# Mutating a nanobody against an EVE domain-containing protein

The target is an EVE domain-containing protein: MAKQYWLMKSEPDVYSIDDLKKDGSTCWEGVRNYKARNNMQAMKKGDEVLYYHSNQSPPGVVGIARVCKEAYPDHFAFDKKHKYFDEKSDPDDPRWYMVDIEFVKKLPDMVSLHDVKDDKKLEDMELVRYMRLSVQSVKKEEFERVKKMGGL

The starting nanobody, numbered sequentially along its chain: EVQVVESGGGLVQPGGSLRLSCAASGFTYSFRRVSIAWYRQAPGNQHERVAIITLSGSTEYRDSVKGRFTISRDNAKNTGYLQMNSLKSEDTAVYYCATELYSIATSQVIAEYWGQGTQVTVSS

Folding the sequences together gives this model.
């Protein structure tokens, strides 16, 4: 019953917070890292997500999303003609999963990675400690602090 | 099933214009996640990319068509376009639309869909 909090990374040239706003929601497929996959399998409908833009200068948290569909099999893993095919993933025993997230709000102010790293109360945040992980857990107090830093 | 269908080809005299359309259907995700490219192949030649429009709307053109061709997209209609002006005999080819779907999670191409092609013939 306890609400969970997450951070998910996307490159703005691929899918920005503004793209998510326009679409309302999107599926999140193609994850092939076991830790990121395990995090996605733990997500529950209504969990809140910090939307993070990577590969921009500066990188940072730009918005808030919400999990709207819990983990289901990533169908791209089953199609031999697709780049993300995994011969070891079986429709009856999937190895890879995807979720859907929906737009909630764009932050009035971006919270840069630098801002996060300089904040003493965020020093243990996975964004700081596991910078290569694309789907991360976030503690409630960390989520609320980043949200406030972003002007909410 | 995802389908990509080109239209708008035909016979035109040198200096003329054509507008090609690339209609996509069967996508279960936003067309905004797709890059659209036009390729062409003349008999005896390899495929060559003529133009590409990215997810963000950035465009890139082959040197031989710069200033004459314009690629555009209408994401609400799941459609891409290639406006071809000042056509030359060397532009004669079968034109193919290729779409590439990008993974939001990894920023890599995860699927590619091609149309069957539309013939463009430029002759007197």
């Amino acid at each position: 019953m306890a609400k969970q909090y997450w951070l998910m990374k996307s490159e703005p040239d691929v899918y920005s917070i503004d793209d998510l706003k326009k679409d309302g929601s999107t599926c999140w497929e193609g994850v092939r890292n076991y830790k990121a996959r395990n995090n996605m399998q733990a997500m529950k409908k209504g969990d809140e997500v910090l939307y993070y833009h990577s590969n921009q200068s500066p990188p940072g948290v730009v918005g808030i999303a919400r999990v709207c569909k819990e983990a289901y099999p990533d169908h791209f893993a089953f199609d031999k003609k697709h780049k993300y095919f995994d011969e070891k993933s079986d429709p009856d025993d999937p190895r890879w999963y995807m979720v859907d997230i929906e737009f909630v709000k764009k932050l009035p102010d971006m919270v840069s990675l630098h801002d996060v790293k300089d904040d003493k109360k965020l020093e243990d945040m996975e964004l700081v400690r596991y910078m290569r992980l694309s789907v991360q857990s976030v503690k409630k107090e960390e989520f609320e602090r980043v949200k406030k830093m972003g002007g909410l | 099933e995802v389908q990509v269908v080109e239209s708008g080809g035909g016979l035109v005299q040198p200096g003329g214009s054509l507008r090609l359309s690339c209609a996509a259907s069967g996508f279960t995700y936003s067309f905004r996640r797709v890059s659209i490219a036009w390729y062409r192949q003349a008999p005896g030649n390899q495929h060559e990319r003529v133009a590409i429009i990215t997810l963000s709307g950035s465009t890139e053109y082959r040197d031989s068509v710069k200033g004459r061709f314009t690629i555009s997209r209408d994401n609400a209609k799941n459609t891409g376009y290639l406006q071809m002006n000042s056509l030359k005999s060397e532009d004669t080819a079968v034109y193919y639309c290729a779409t590439e779907l990008y993974s939001i999670a990894t920023s890599q191409v995860i699927a590619e869909y091609w149309g069957q092609g539309t013939q463009v013939t430029v002759s007197s």

All effects on binding described here come from computed structures, not from experiments.

## Alanine 105 to glycine

Ala105, in the nanobody's CDR3 loop, rests against the target's Trp28. With glycine there, predicted affinity is lower, and the mutant cannot be placed reliably on the target. Removing the methyl group probably costs a hydrophobic contact and loosens the loop. The starting design remains the baseline, which is replaced only when a mutant improves on it.

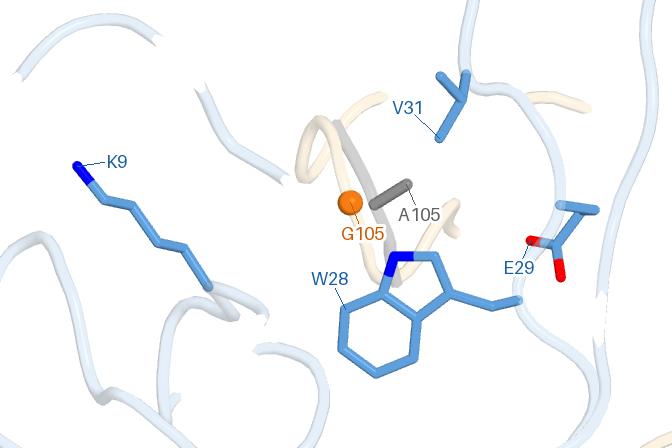
Alanine 105 to glycine, with the old side chain in gray, the new residue in orange and target Lys9, Trp28, Glu29 and Val31 in blue. Throughout, dashed lines are the polar contacts of just the one model drawn; the text follows the consensus of the predictions, so the two can differ.

## Isoleucine 110 to arginine

Ile110 in CDR3 contacts target Glu29, Phe76 and Tyr84, and its backbone hydrogen bonds to that of target Lys83. Arginine makes the modelled interaction much weaker, leaving no dependable binding geometry. Despite the nearby glutamate, this largely aromatic patch seems ill suited to a long, charged side chain.

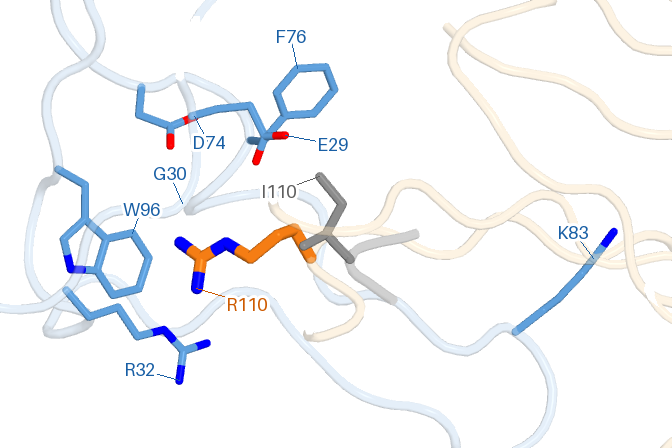
Isoleucine 110 to arginine, near target Glu29, Phe76 and Lys83.

## Serine 107 to histidine

Ser107 in CDR3 lies against target Glu11 and hydrogen bonds to it. Predicted binding is sharply reduced with histidine, and the nanobody's position becomes uncertain. An imidazole ring can also donate a hydrogen bond, but may not fit where the small hydroxyl does.

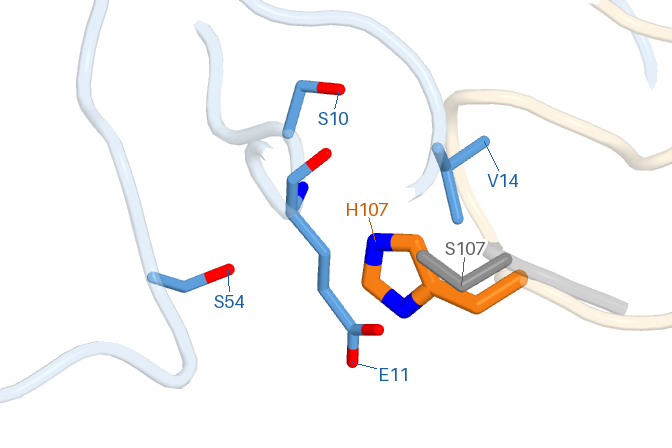
Serine 107 to histidine, near target Ser10, Glu11 and Val14.

## Arginine 33 to lysine and serine 56 to aspartate

Arg33 in CDR1 leans on target Tyr15 and forms a salt bridge with Glu29, while Ser56 in CDR2 has no consistent partner. Together the mutations give higher predicted affinity, and this mutant becomes the baseline.

Lys33 keeps arginine's contacts and adds hydrogen bonds to target Thr26 and the backbone of Cys27, perhaps because its compact amine fits better among these acceptors. Asp56 lies near target Asp13, a pairing of like charges with no obvious benefit.

Elsewhere, nanobody Ile104 reaches target Ser10, Ala105 moves from target Trp28 to Val31, Tyr113 hydrogen bonds to target His82, and Arg32 loses its salt bridge to target Asp19. This mutant alone cannot show which mutation is responsible for the gain.

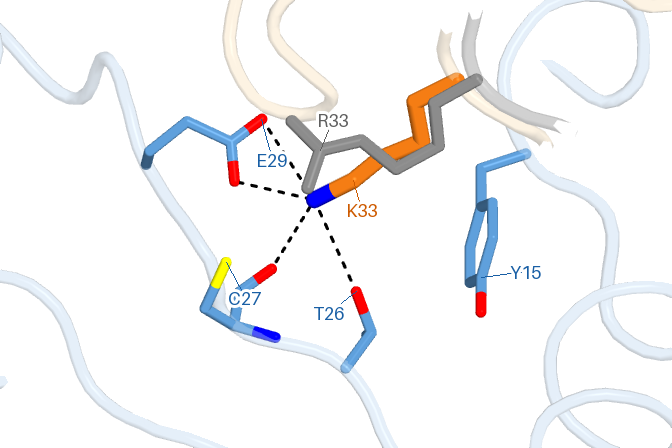
Arginine 33 to lysine, with target Tyr15, Thr26, Cys27 and Glu29.

## Arginine 32 to aspartate and isoleucine 104 to valine

Arg32 in CDR1 touches target Asp19 and Lys22 and forms a salt bridge with Asp23. Ile104 in CDR3 contacts target Ser10, Tyr15 and Trp28. The modelled interaction gets far weaker, and no trustworthy complex emerges. Reversing the charge could repel the target's aspartates, and valine could leave a gap beside its aromatic rings, but the two effects cannot be separated here.

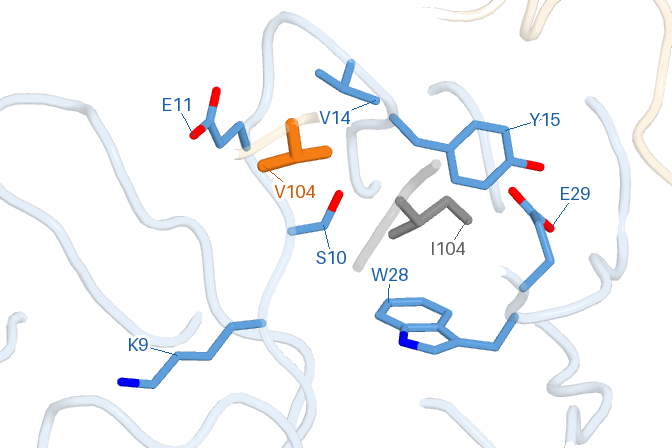
Isoleucine 104 to valine, laid onto the earlier design's pose, near target Ser10, Tyr15 and Trp28.

## Tyrosine 29 to phenylalanine and serine 103 to tyrosine

Tyr29 in CDR1 sits against target Phe76, and Ser103 in CDR3 hydrogen bonds to the backbone of target Glu29. Predicted affinity is much lower for the double mutant, whose contacts cannot be assigned. The first mutation removes only a hydroxyl, whereas the second puts a large ring close to the target's backbone. Crowding is plausible, though either mutation could contribute.

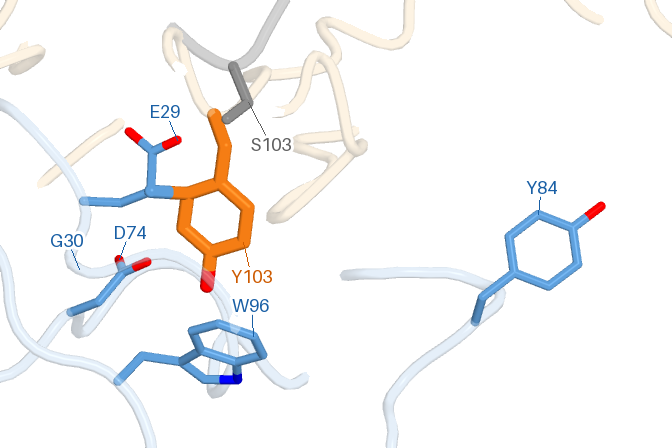
Serine 103 to tyrosine, near target Glu29, Gly30 and Tyr84.

## Alanine 105 to glycine and serine 107 to glycine

In the baseline's CDR3, Ala105 touches target Val31 and Ser107 hydrogen bonds to target Glu11. Replacing both with glycine greatly reduces predicted binding and leaves the arrangement of the complex in doubt. Both side chains are gone, and the more flexible loop probably pays a greater price to hold one shape.

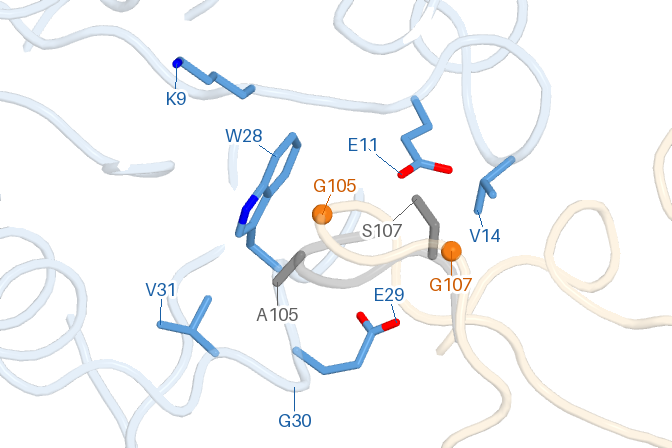
Alanine 105 to glycine and serine 107 to glycine, near target Glu11, Trp28 and Val31.

## Tyrosine 29 to phenylalanine

This time nanobody Tyr29, the neighbour of target Phe76, is mutated alone. Predicted binding is essentially unchanged, and the baseline keeps tyrosine.

Phe29 still meets Phe76, so the hydroxyl appears dispensable. Nanobody Ser103 and Gln108 gain contact with target Tyr84, while Ile104 leaves target Ser10 and Tyr113 loses its hydrogen bond to target His82. The result points to serine 103 to tyrosine as the likely problem in the earlier pair.

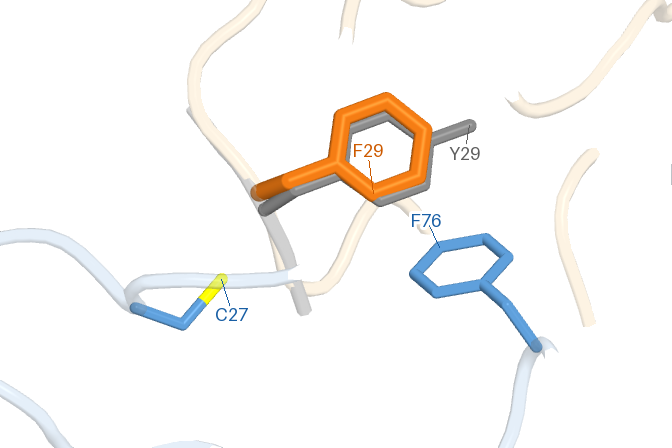
Tyrosine 29 to phenylalanine, with target Cys27 and Phe76.

## Serine 107 to leucine

Leucine replaces the CDR3 serine that hydrogen bonds to target Glu11. The result is a much weaker modelled interaction, with no well-defined placement. Leucine's side chain cannot make that bond and brings nonpolar bulk next to a carboxylate. Taken with the histidine and glycine mutants, this suggests a need for a side chain both small and polar.

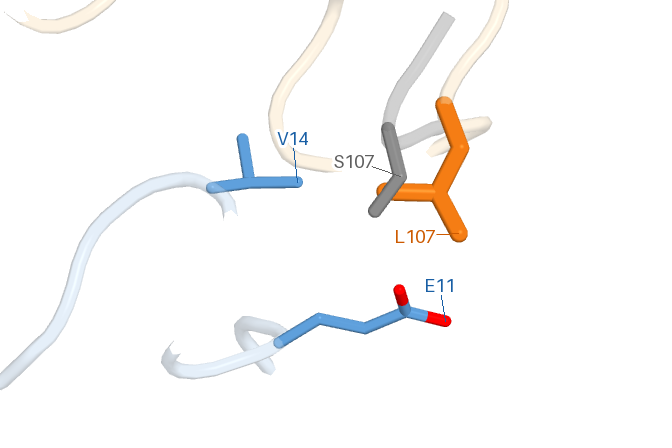
Serine 107 to leucine, with target Glu11 and Val14.

## Valine 109 to proline

Val109 in CDR3 rests on target Lys83. Proline improves predicted binding and is carried into the baseline.

Pro109 keeps the same partner, and nanobody Glu100 now forms a salt bridge with that lysine. Nanobody Tyr113 trades its hydrogen bond to target His82 for a packing contact. Because proline's ring restricts backbone rotation, it may hold CDR3 in a shape that already suits the target.

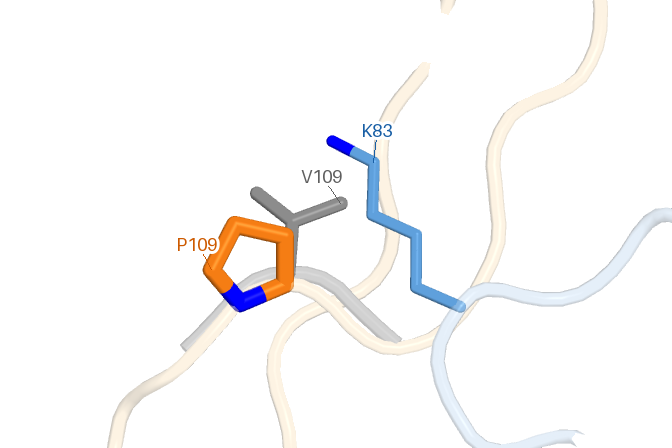
Valine 109 to proline, beside target Lys83.

## Isoleucine 104 to proline

Ile104 in CDR3 touches target Ser10, Tyr15 and Trp28, and its backbone hydrogen bonds to target Glu29. Predicted affinity is higher with proline, making this mutant the new baseline.

Pro104 lies against Trp28 and Glu29, and its backbone bonds to Ser10 instead. Nanobody Ala105 regains target Trp28, Lys33 settles against target Thr26, and Ile110 adds a backbone-to-backbone hydrogen bond with target Tyr84. Gains spread this widely suggest that a stiffer loop seats the nanobody better.

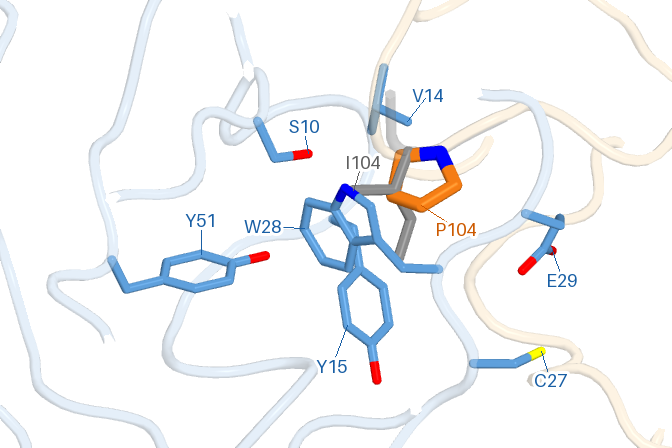
Isoleucine 104 to proline, near target Ser10, Tyr15, Trp28 and Glu29.

## Serine 103 to asparagine

Ser103 in CDR3 still hydrogen bonds to the backbone of target Glu29. With asparagine, the modelled interaction is far weaker and the binding mode is unresolved. Asparagine is polar too, so hydrogen bonding ability alone seems insufficient. As with tyrosine, there may be too little room.

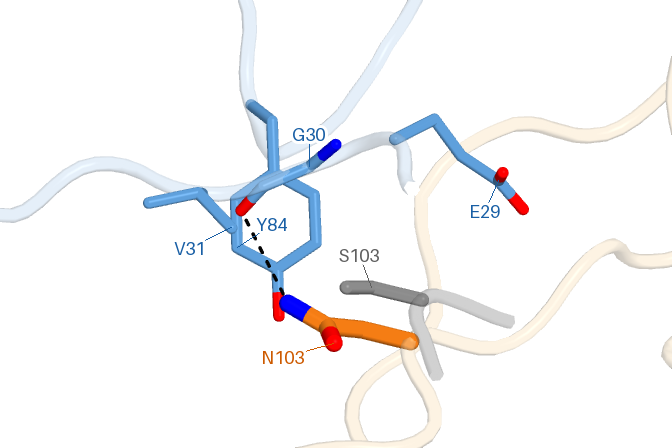
Serine 103 to asparagine, with target Glu29, Gly30, Val31 and Tyr84.

## Aspartate 56 to serine

Asp56 in CDR2 now touches target Asp13, and this mutation restores the original serine. Predicted binding is reduced, so aspartate stays.

Ser56 makes no lasting contact. Nanobody Arg32, Lys33 and Pro104 lose packing against target Asp19, Thr26 and Glu29, respectively, while Ser103, Pro104 and Thr106 gain it against target Glu29, Tyr15 and Gly30. The reversal shows that Asp56 contributes in this baseline, but the contacts do not explain why neighbouring negative charges are favored.

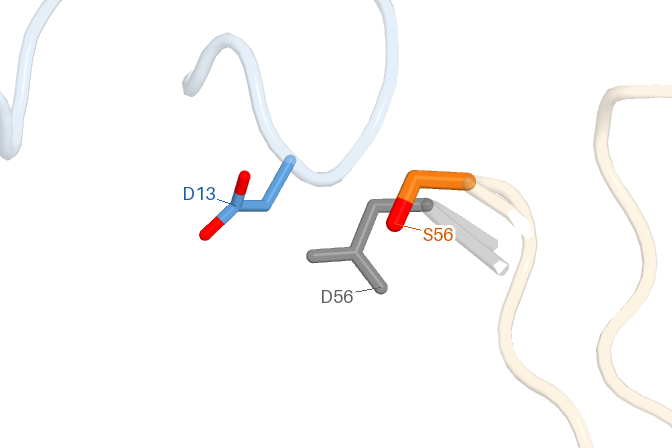
Aspartate 56 to serine, beside target Asp13.

## Isoleucine 110 to serine

Ile110 in CDR3 nestles among target Glu29, Phe76 and Tyr84, with its backbone bonded to those of Lys83 and Tyr84. Serine gives much lower predicted affinity and no credible docked structure. It is probably too small and polar to cover the aromatic rings. Since arginine also fares badly, hydrophobic packing looks like the requirement.

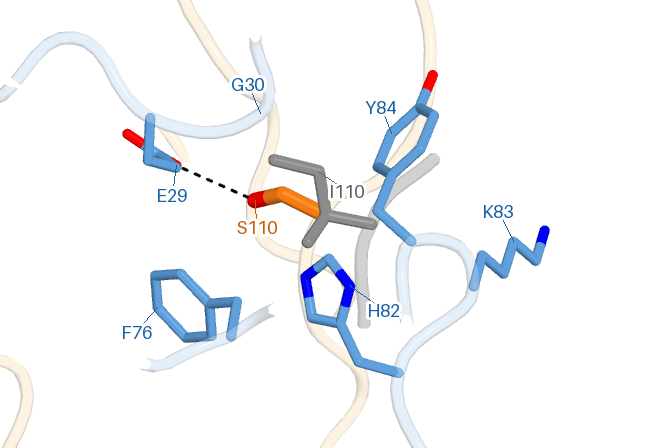
Isoleucine 110 to serine, near target Glu29, Phe76, Lys83 and Tyr84.

## Alanine 105 to isoleucine

Ala105 in CDR3 contacts both Trp28 and Val31 of the target. Enlarging it to isoleucine reduces predicted binding severely, and the interface can no longer be modelled with confidence. Glycine is also unfavorable here, which suggests a space that a methyl group fills and a branched side chain overfills.

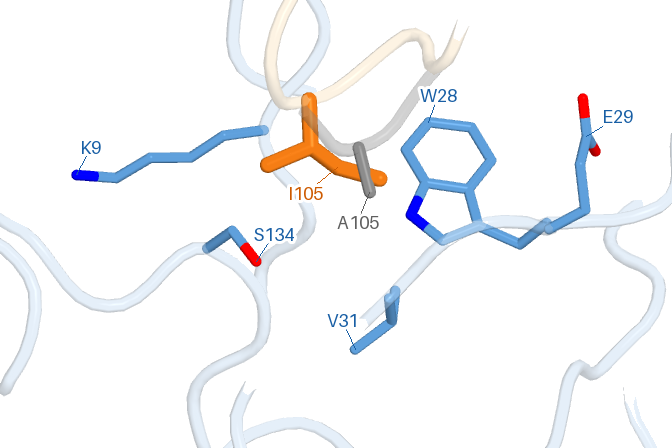
Alanine 105 to isoleucine, near target Lys9, Trp28, Val31 and Ser134.

## Arginine 32 to glycine

Arg32 in CDR1 runs alongside target Asp19 and Lys22 and pairs with Asp23. The modelled interaction gets much weaker with glycine, and the nanobody's orientation is unclear. Losing the salt bridge and packing, perhaps along with some loop rigidity, apparently outweighs any relief from the like charge of Lys22.

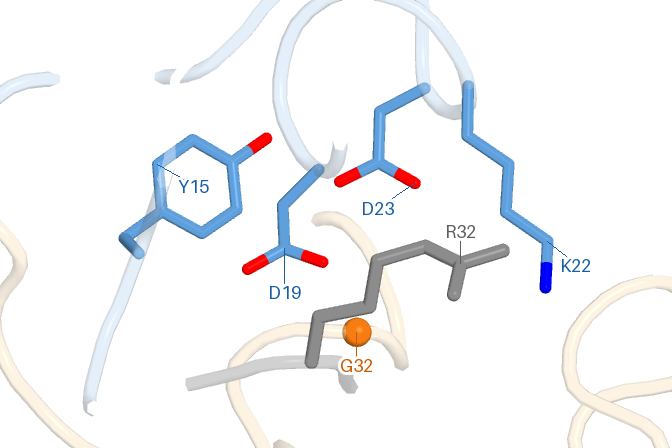
Arginine 32 to glycine, with target Tyr15, Asp19, Lys22 and Asp23.

## Proline 104 to alanine

Pro104 in CDR3 touches target Trp28 and Glu29 and bonds through its backbone to Ser10. Alanine lowers predicted affinity.

Ala104 keeps the Ser10 bond and the Trp28 contact, and meets target Tyr15 in place of Glu29. Nanobody Lys33 stops packing against target Thr26, and Ile110 loses its backbone bond to target Tyr84. Both of those contacts arrive with Pro104, supporting the idea that its ring organizes the interface beyond its own site.

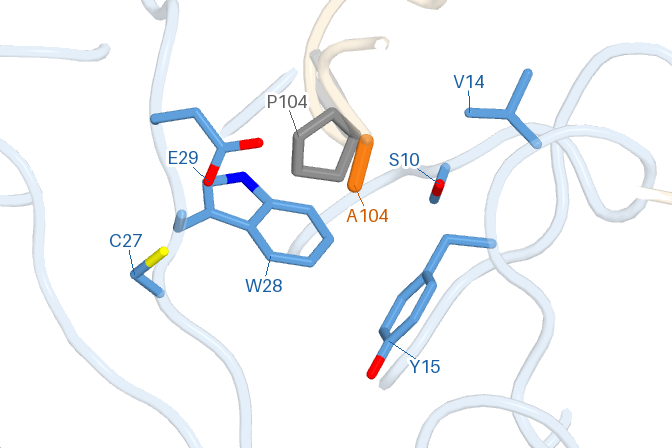
Proline 104 to alanine, near target Ser10, Tyr15, Trp28 and Glu29.

## Leucine 55 to proline

Leu55 in CDR2 makes a hydrophobic contact with target Val14. Predicted binding is greatly reduced by proline, and the baseline keeps leucine.

Pro55 only grazes target Asp13 and Val14. The salt bridge from nanobody Glu100 to target Lys83 disappears, as does the packing of Lys33 and Pro104 against target Thr26 and Glu29, respectively. Proline probably lacks leucine's reach and may also distort CDR2.

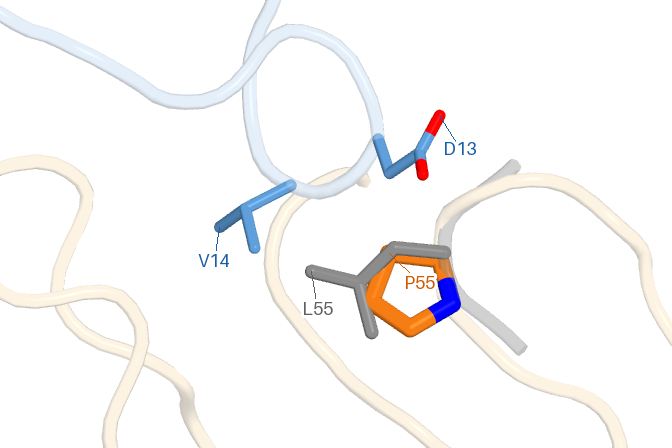
Leucine 55 to proline, with target Asp13 and Val14.

## The final design

The best design combines arginine 33 to lysine, serine 56 to aspartate, isoleucine 104 to proline and valine 109 to proline. Its predicted affinity is far higher than that of the starting nanobody, and its interface is modelled with confidence.

Final sequence: EVQVVESGGGLVQPGGSLRLSCAASGFTYSFRKVSIAWYRQAPGNQHERVAIITLDGSTEYRDSVKGRFTISRDNAKNTGYLQMNSLKSEDTAVYYCATELYSPATSQPIAEYWGQGTQVTVSS

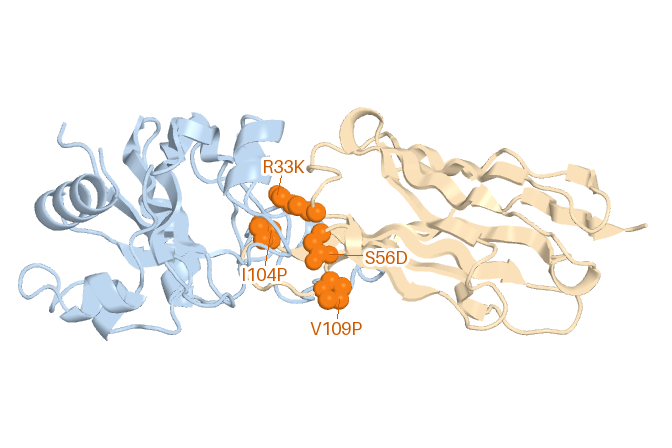
The final complex, with the target in pale blue, the nanobody in pale orange and side chains that differ from the start as orange spheres.

## What this target wants from a binder

The predictions favor an interface carried mainly by a closely fitted CDR3. Prolines suit positions 104 and 109, beside target Trp28 and Lys83, and hydrophobic isoleucine suits position 110, against target Phe76 and Tyr84. Nearby, small residues are preferred: Ser103 for the backbone of target Glu29, Ala105 for target Trp28 and Val31, and Ser107 for target Glu11.

In CDR1, the predictions favor positive side chains, with Arg32 facing target Asp23 and Lys33 facing target Glu29. Either tyrosine or phenylalanine at nanobody position 29 serves against target Phe76. In CDR2, they favor Leu55 against target Val14 and, for reasons the contacts leave open, Asp56.

The changes to avoid, according to these models, are larger side chains at nanobody positions 103, 105 and 107, glycine at 105, polar or charged residues at 110, and removal of Arg32. Proline needs judging site by site: it improves predicted binding at 104 and 109, where packing against the target is preserved, but strongly reduces it at 55, where that packing is largely lost.